# Mutating a nanobody against a PqqD family protein

The target was a PqqD family protein from Alphaproteobacteria.

Target sequence: MVTIDTVLVRTDHCLVSEIDNELVMMDVQSGHYFTLDAIGNNIWNRLEQPVRVGDLCVILEQAYAAPLDVITADVLRLLDSMAGEGLVKVAA

Starting nanobody, numbered sequentially rather than by an antibody scheme: QVQLQESGGGLVQPGGSLRLSCAASGDVSSIFKVGWYRQSPGKQRELVATITSNNFKTHVYSVKGRFTISRENAKNAWYLQMNSLKPEDTGVYYCHAETFSGEESWGQGTQVTVSS

All structures and binding outcomes here came from computation, and none from experiment.

## 1. T58V

The binder's Thr58, in CDR2, lay against His32 and Phe34 in a strand of the target. With valine there, computed binding went up, and this mutant became the working design.

Val58 touched the target's Phe34 and Glu85. Valine has nearly the shape of threonine, with a methyl in place of the hydroxyl. Since that hydroxyl had no hydrogen bond to the target, a nonpolar group was probably the better neighbor for the Phe34 ring.

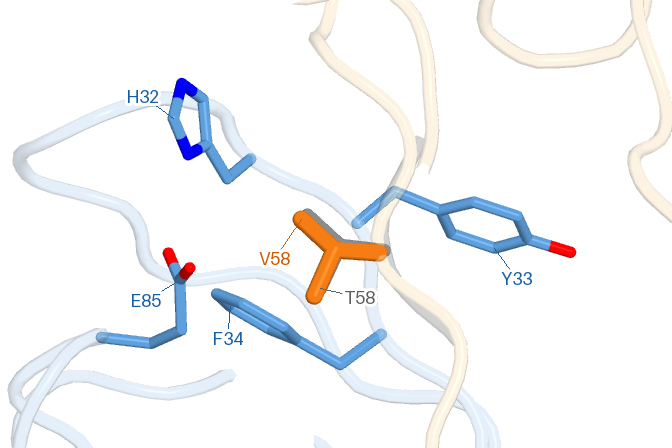
T58V beside the target's His32, Tyr33, Phe34 and Glu85, with the old side chain gray, the new one orange and target residues blue. Dashes in these pictures mark polar contacts in a single prediction; the description keeps to bonds found in a majority of the models.

## 2. K57R

Next door in CDR2, Lys57 touched the target's Thr35 and shared a backbone-to-backbone hydrogen bond with it. The predicted effect of arginine was neutral, so lysine stayed.

Arg57 kept the hydrogen bond, though not the packing. The position seemed to work mainly through its main chain, which either residue could supply.

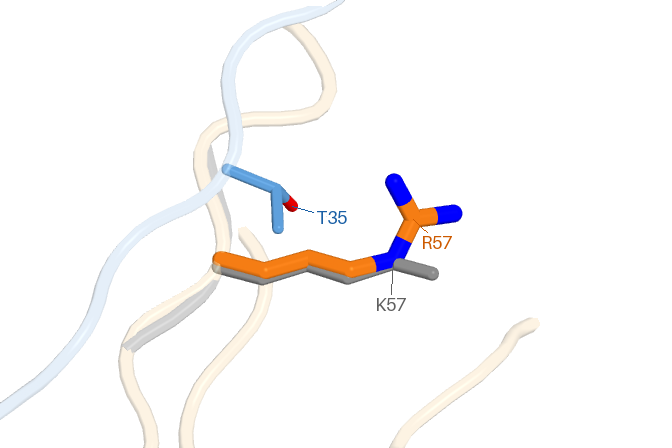
K57R and the target's Thr35.

## 3. N54Q

Asn54 of CDR2 faced a target helix, hydrogen-bonding to the backbone of Asp74 and resting against Leu78. The glutamine mutant was predicted to bind more tightly, and the mutation joined Val58 in the working design.

Gln54 gave up the hydrogen bond but lay along Asp74, Arg77 and Leu78. Its extra methylene probably let it cover more of the helix face, enough to outweigh the lost bond.

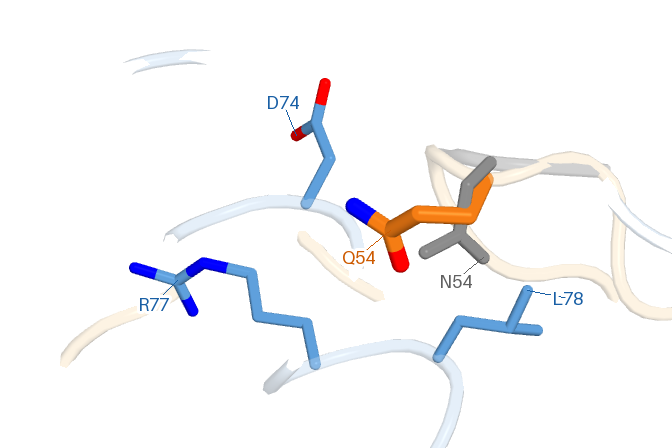
N54Q with Asp74, Arg77 and Leu78 of the target.

## 4. F56Y

The binder's Phe56, also in CDR2, sat in a largely hydrophobic pocket formed by the target's Phe34, Leu36, Leu78, Ser81, Met82, Glu85 and Leu87. Tyrosine sent computed binding sharply down, and phenylalanine was retained.

The mutant could not be placed reliably on the target, so there were no new contacts to read. A plausible explanation was that the added hydroxyl needed both room and a polar partner, and this pocket offered little of either.

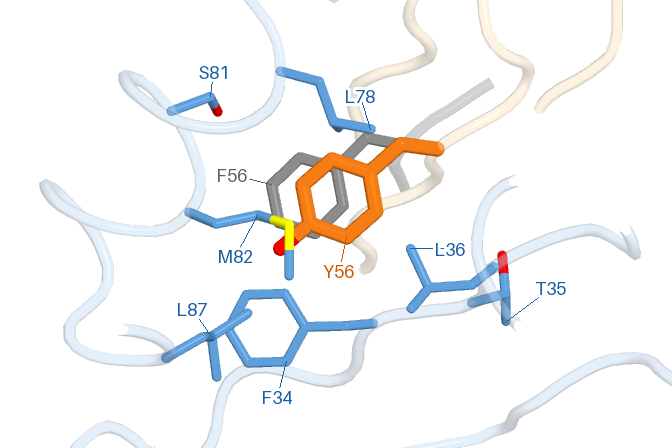
F56Y among the target's Phe34, Thr35, Leu36, Leu78, Ser81, Met82 and Leu87.

## 5. V58K

In the working design's model, Val58 touched the target's His32, Phe34 and Glu85. Changing it to lysine had a positive predicted effect, and Lys58 was carried forward alongside Gln54.

Lysine kept those neighbors and added a salt bridge to Glu85. The binder's framework residue Tyr61 also gained a backbone hydrogen bond to the target's His32. Lysine likely suited the site because its methylenes could lie against the aromatic rings while its charged tip reached the carboxylate.

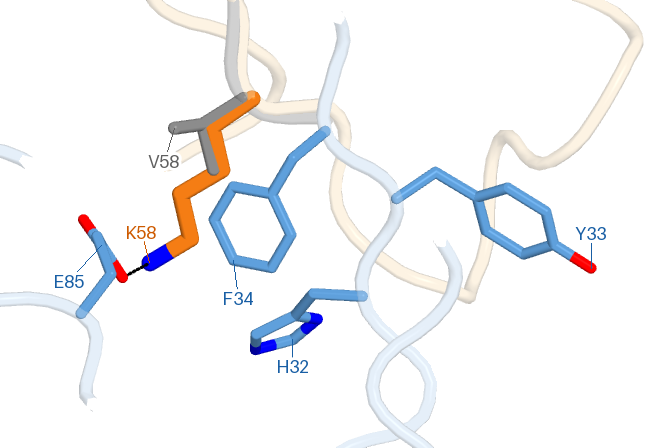
V58K near His32, Tyr33, Phe34 and Glu85 of the target.

## 6. K58I

Isoleucine replaced the binder's Lys58, which lay against the target's His32 and Phe34 and paired with Glu85. This mutant was predicted to bind much more weakly and was set aside.

Ile58 touched the same residues but could form no salt bridge. The binder's Tyr61 lost its hydrogen bond to His32 while picking up a contact with the target's Met26. Nonpolar packing apparently could not make up for the polar interactions.

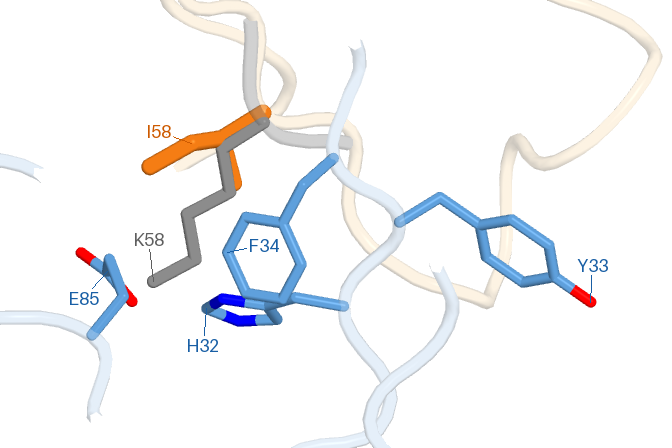
K58I with the target's His32, Tyr33, Phe34 and Glu85.

## 7. K58Y

The same lysine, with its contacts to the target's His32, Phe34 and Glu85, was changed to tyrosine. Computed binding fell steeply, leaving the working design as it was.

No trustworthy binding mode emerged. Tyrosine removed the positive charge and put a rigid ring where a flexible chain had been, and either change could have contributed.

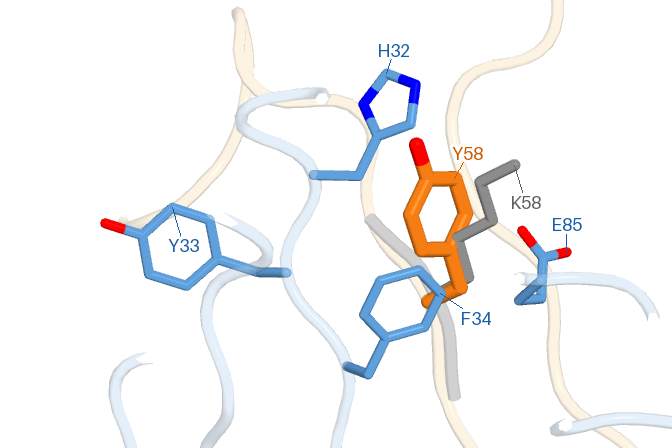
K58Y laid onto the earlier design's pose, beside the target's His32, Tyr33, Phe34 and Glu85.

## 8. N55W

Asn55 in CDR2 touched and hydrogen-bonded to Asp37, in a loop of the target. The predicted effect of tryptophan was strongly negative, and asparagine stayed.

Trp55 itself was well surrounded, touching the target's Asp37, Ile39, Ile43, Asp74, Val75 and Leu78 and forming a backbone-to-backbone hydrogen bond with Asp37. The binder's Thr52 also gained contacts with the target's Arg77 and Ser81, including a hydrogen bond to the serine. However, Gln54 lost its hold on Asp74, Arg77 and Leu78. The indole seemed to have won its place by rearranging CDR2, at a cost its own contacts did not repay.

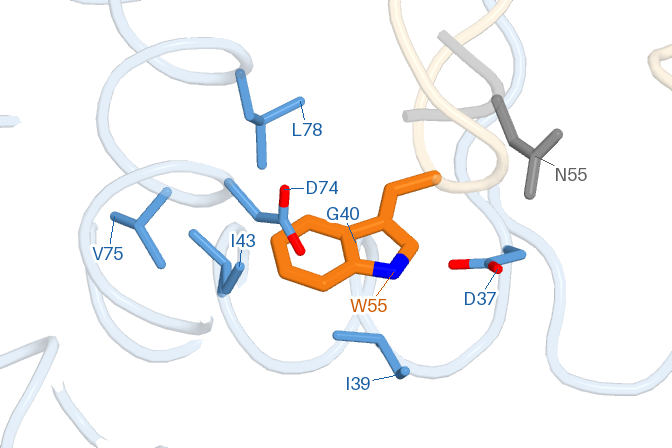
N55W amid Asp37, Ile39, Gly40, Ile43, Asp74, Val75 and Leu78 of the target.

## 9. K58N

Asparagine, polar but uncharged, took the place of the binder's Lys58, the salt-bridge partner of the target's Glu85. Computed binding went down by a large margin, so the mutation was dropped.

Asn58 hydrogen-bonded to both His32 and Glu85 and still touched Phe34, but the bond from the binder's Tyr61 to His32 disappeared. Neutral hydrogen bonds from a short side chain appeared to be a poor substitute for lysine's charge and reach.

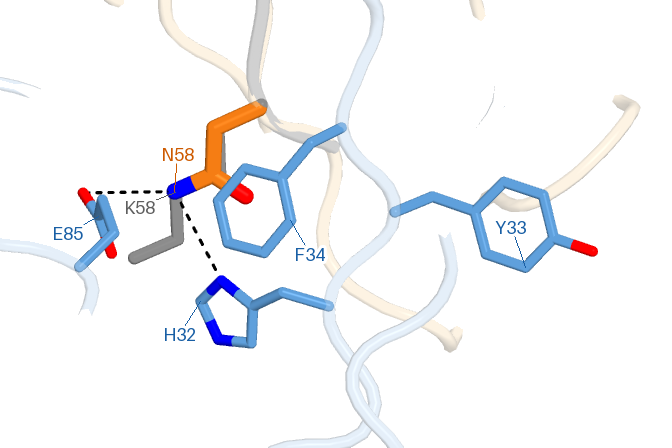
K58N next to the target's His32, Tyr33, Phe34 and Glu85.

## 10. F56Y

The binder's Phe56, in the target pocket around Phe34, Leu36 and Leu78, was again changed to tyrosine, now with Lys58 present. The mutant was predicted to bind far more weakly, and Phe56 remained.

This time there was a pose to inspect. Tyr56 occupied the pocket but no longer touched Glu85, and the binder's Gln54 came away from the target's Arg77 and Leu78. The hydroxyl found no hydrogen bond to the target, suggesting that it was buried without compensation and shifted the loop.

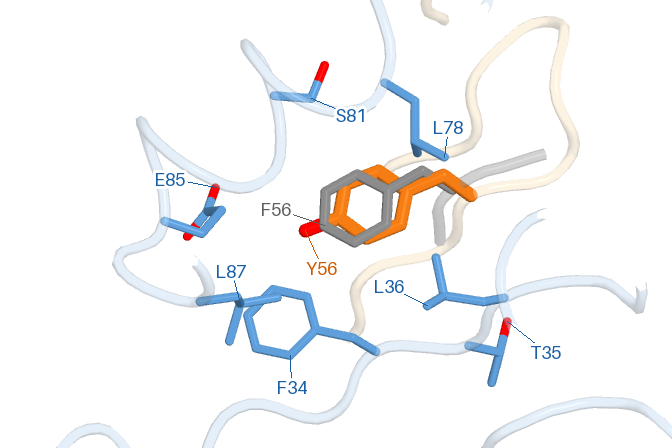
F56Y with the target's Phe34, Thr35, Leu36, Leu78, Ser81, Glu85 and Leu87.

## 11. K58T

This mutation restored the binder's original threonine in place of the lysine that spanned the target's His32, Phe34 and Glu85. Its predicted effect was large and negative, and lysine was kept.

Thr58 reached only Phe34, and the hydrogen bond between the binder's Tyr61 and His32 was lost. Threonine was presumably too short, as well as uncharged, in keeping with the earlier predicted gains on moving away from it.

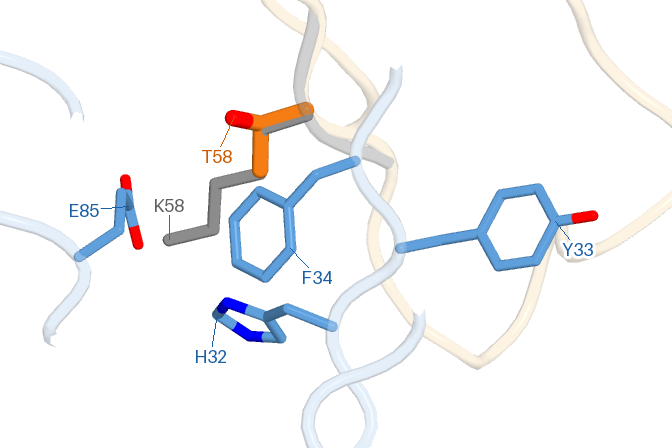
K58T alongside His32, Tyr33, Phe34 and Glu85 of the target.

## 12. K58F

Phenylalanine was put in place of the binder's Lys58, next to the target's His32 and Phe34 rings and the Glu85 carboxylate. Computed binding dropped heavily, and the working design was unchanged.

Phe58 lay against both rings but lost Glu85 altogether. Here the Tyr61 hydrogen bond to His32 survived, so losing that bond could not explain every decline at this position. What all the replacements for lysine shared was the absence of its positive charge, which pointed to the salt bridge as the likeliest cause.

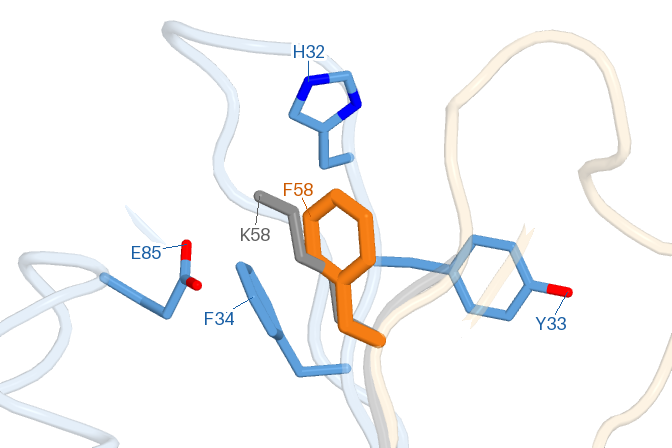
K58F and the target's His32, Tyr33, Phe34 and Glu85.

## 13. F56W

The binder's Phe56, enclosed by the target's Phe34, Leu36, Leu78, Met82 and their neighbors, was enlarged to tryptophan. Much weaker binding was predicted, and the mutation was not kept.

The prediction did not settle on a dependable complex. Together with the tyrosine mutants, this suggested a pocket that fitted a phenyl ring closely and had little tolerance for anything larger or more polar.

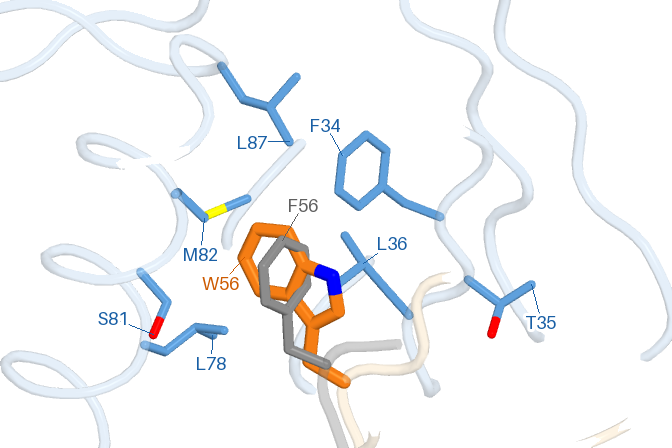
F56W with Phe34, Thr35, Leu36, Leu78, Ser81, Met82 and Leu87 of the target.

## 14. N55T

Threonine replaced the binder's Asn55, the hydrogen-bond partner of the target's Asp37. Computed binding went far down, so Asn55 was retained.

The mutant's position on the target was too uncertain for contacts to explain the result. Threonine is shorter and branches close to the backbone, so it may have missed Asp37 or disfavored the local shape of CDR2. With tryptophan also faring poorly, asparagine's particular geometry seemed to matter.

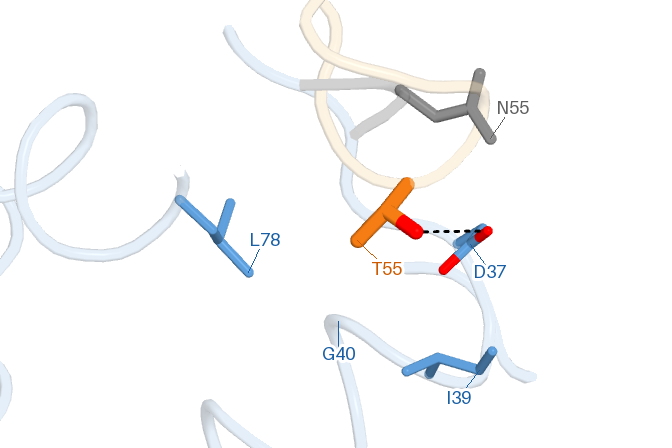
N55T near the target's Asp37, Ile39, Gly40 and Leu78.

## 15. F100Y

Over in CDR3, Phe100 rested against the target's Arg77. With tyrosine, computed binding was essentially unchanged, and the working design kept phenylalanine.

Tyr100 made the same contact. Either ring can lie against an arginine, and the hydroxyl, so costly at position 56, probably had room here without finding anything useful to do.

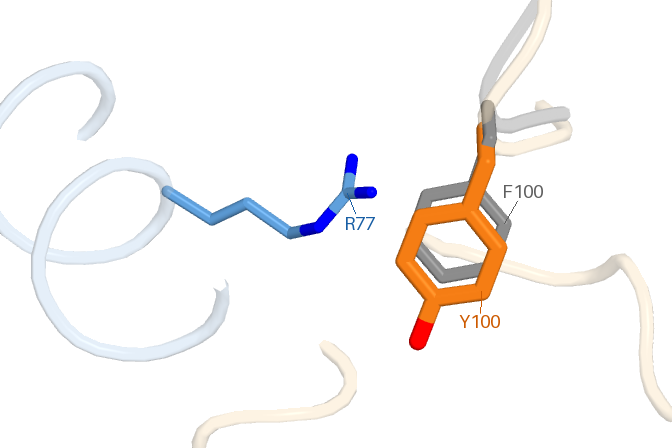
F100Y beside Arg77 of the target.

## 16. H59L

His59 of CDR2 was joined to the target's Tyr33 by a hydrogen bond between their backbones. The leucine mutant was predicted to bind about as well as the working design and was not adopted.

Leu59 preserved the bond. As at position 57, the main chain appeared to do the work, so even a considerable change in side-chain chemistry mattered little.

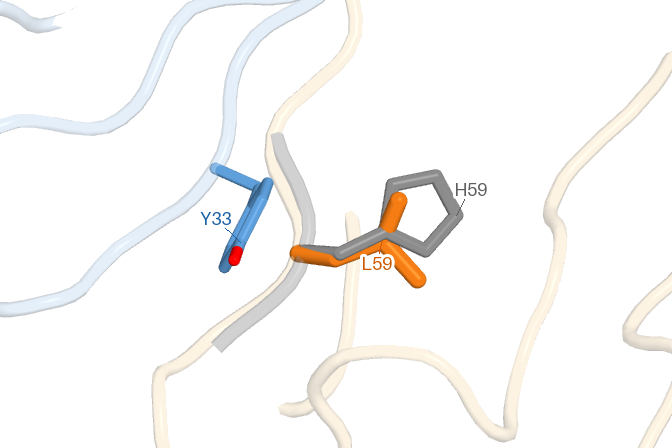
H59L and the target's Tyr33.

## 17. T52I

The binder's Thr52, in CDR2, only grazed the target's Ser81. Isoleucine had a strongly negative predicted effect, and threonine stayed.

Ile52 touched the target's Glu85. The binder's Asn55 gained a backbone-to-backbone hydrogen bond with the target's Asp37, and its Tyr61 a contact with Met26, but Gln54 was pulled off Asp74, Arg77 and Leu78. The larger, nonpolar side chain probably repositioned the loop. A residue that scarcely meets the target can still matter for how its neighbors are presented.

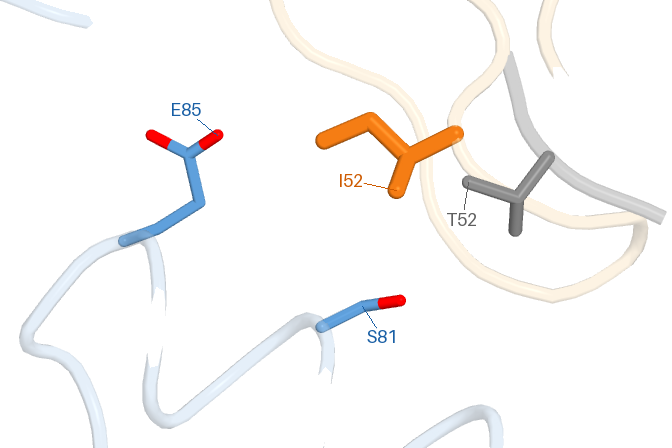
T52I with Ser81 and Glu85 of the target.

## 18. Q54Y

The binder's Gln54, lying along the target's Asp74, Arg77 and Leu78, was changed to tyrosine. This mutant was predicted to bind a great deal more weakly, and glutamine was kept.

Tyr54 touched Arg77, Leu78 and Ser81 and hydrogen-bonded to Ser81 and the Arg77 backbone, but it left Asp74. These contacts looked reasonable and did not readily explain so large a drop. Both asparagine and glutamine had engaged Asp74, so perhaps the rigid ring sat in a less useful place on the helix.

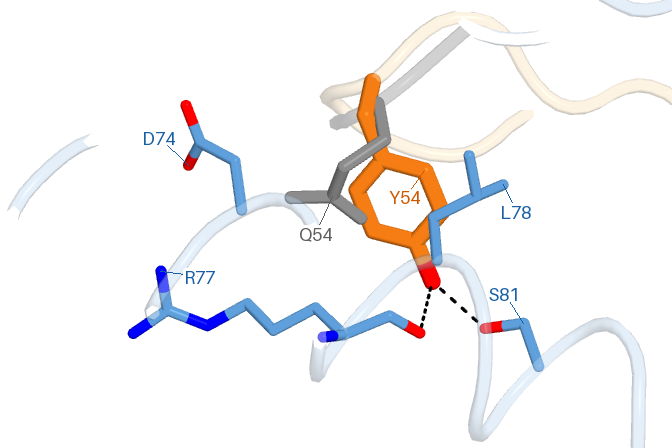
Q54Y along the target's Asp74, Arg77, Leu78 and Ser81.

## 19. K57R

Arginine was tried again at the binder's Lys57, whose backbone bonded to the target's Thr35, now with Gln54 and Lys58 in place. Computed binding held level, and lysine remained.

Arg57 made the same backbone hydrogen bond and added nothing, supporting the view that the two basic residues were interchangeable here.

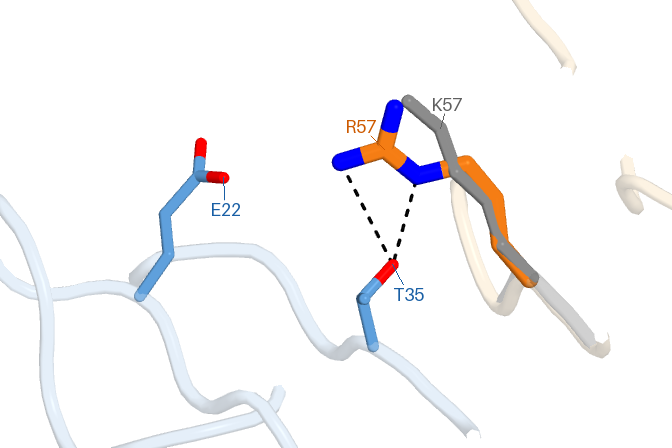
K57R with the target's Glu22 and Thr35.

## What this target wants from a binder

The best design carried N54Q and T58K, the latter reached by way of valine. It was predicted to bind much more tightly than the starting nanobody, with a confidently modelled interface.

Final sequence: QVQLQESGGGLVQPGGSLRLSCAASGDVSSIFKVGWYRQSPGKQRELVATITSQNFKKHVYSVKGRFTISRENAKNAWYLQMNSLKPEDTGVYYCHAETFSGEESWGQGTQVTVSS

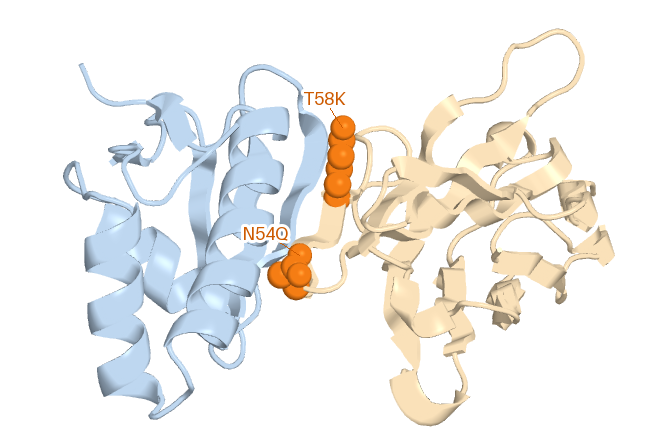
The whole final complex, with the target pale blue, the binder pale orange and the side chains that differ from the start as orange spheres.

CDR2 carried most of the interface. The predictions favored phenylalanine at binder position 56, filling the target's hydrophobic pocket, and a long, positively charged side chain at 58, where lysine lay against His32 and Phe34 and paired with Glu85. They favored glutamine at 54, along the helix bearing Asp74, Arg77 and Leu78, asparagine at 55 to bond with Asp37, and threonine over isoleucine at 52.

Binder positions 57 and 59 held the target's Thr35 and Tyr33 through backbone hydrogen bonds and tolerated the side chains tried. At 100, either phenylalanine or tyrosine served against the target's Arg77, which the binder's Phe32 also touched. Framework residues Val60, Tyr61 and Lys64 extended the interface along the target's Gly31 to Tyr33, though neither they nor Phe32 were varied.

The predictions argued against a larger or more polar ring at 56, an uncharged residue at 58, and added bulk at 52, 54 or 55 beyond the residues above. Several mutants gained contacts while computed binding fell, so a new contact has to be weighed against what the rest of the loop gives up for it.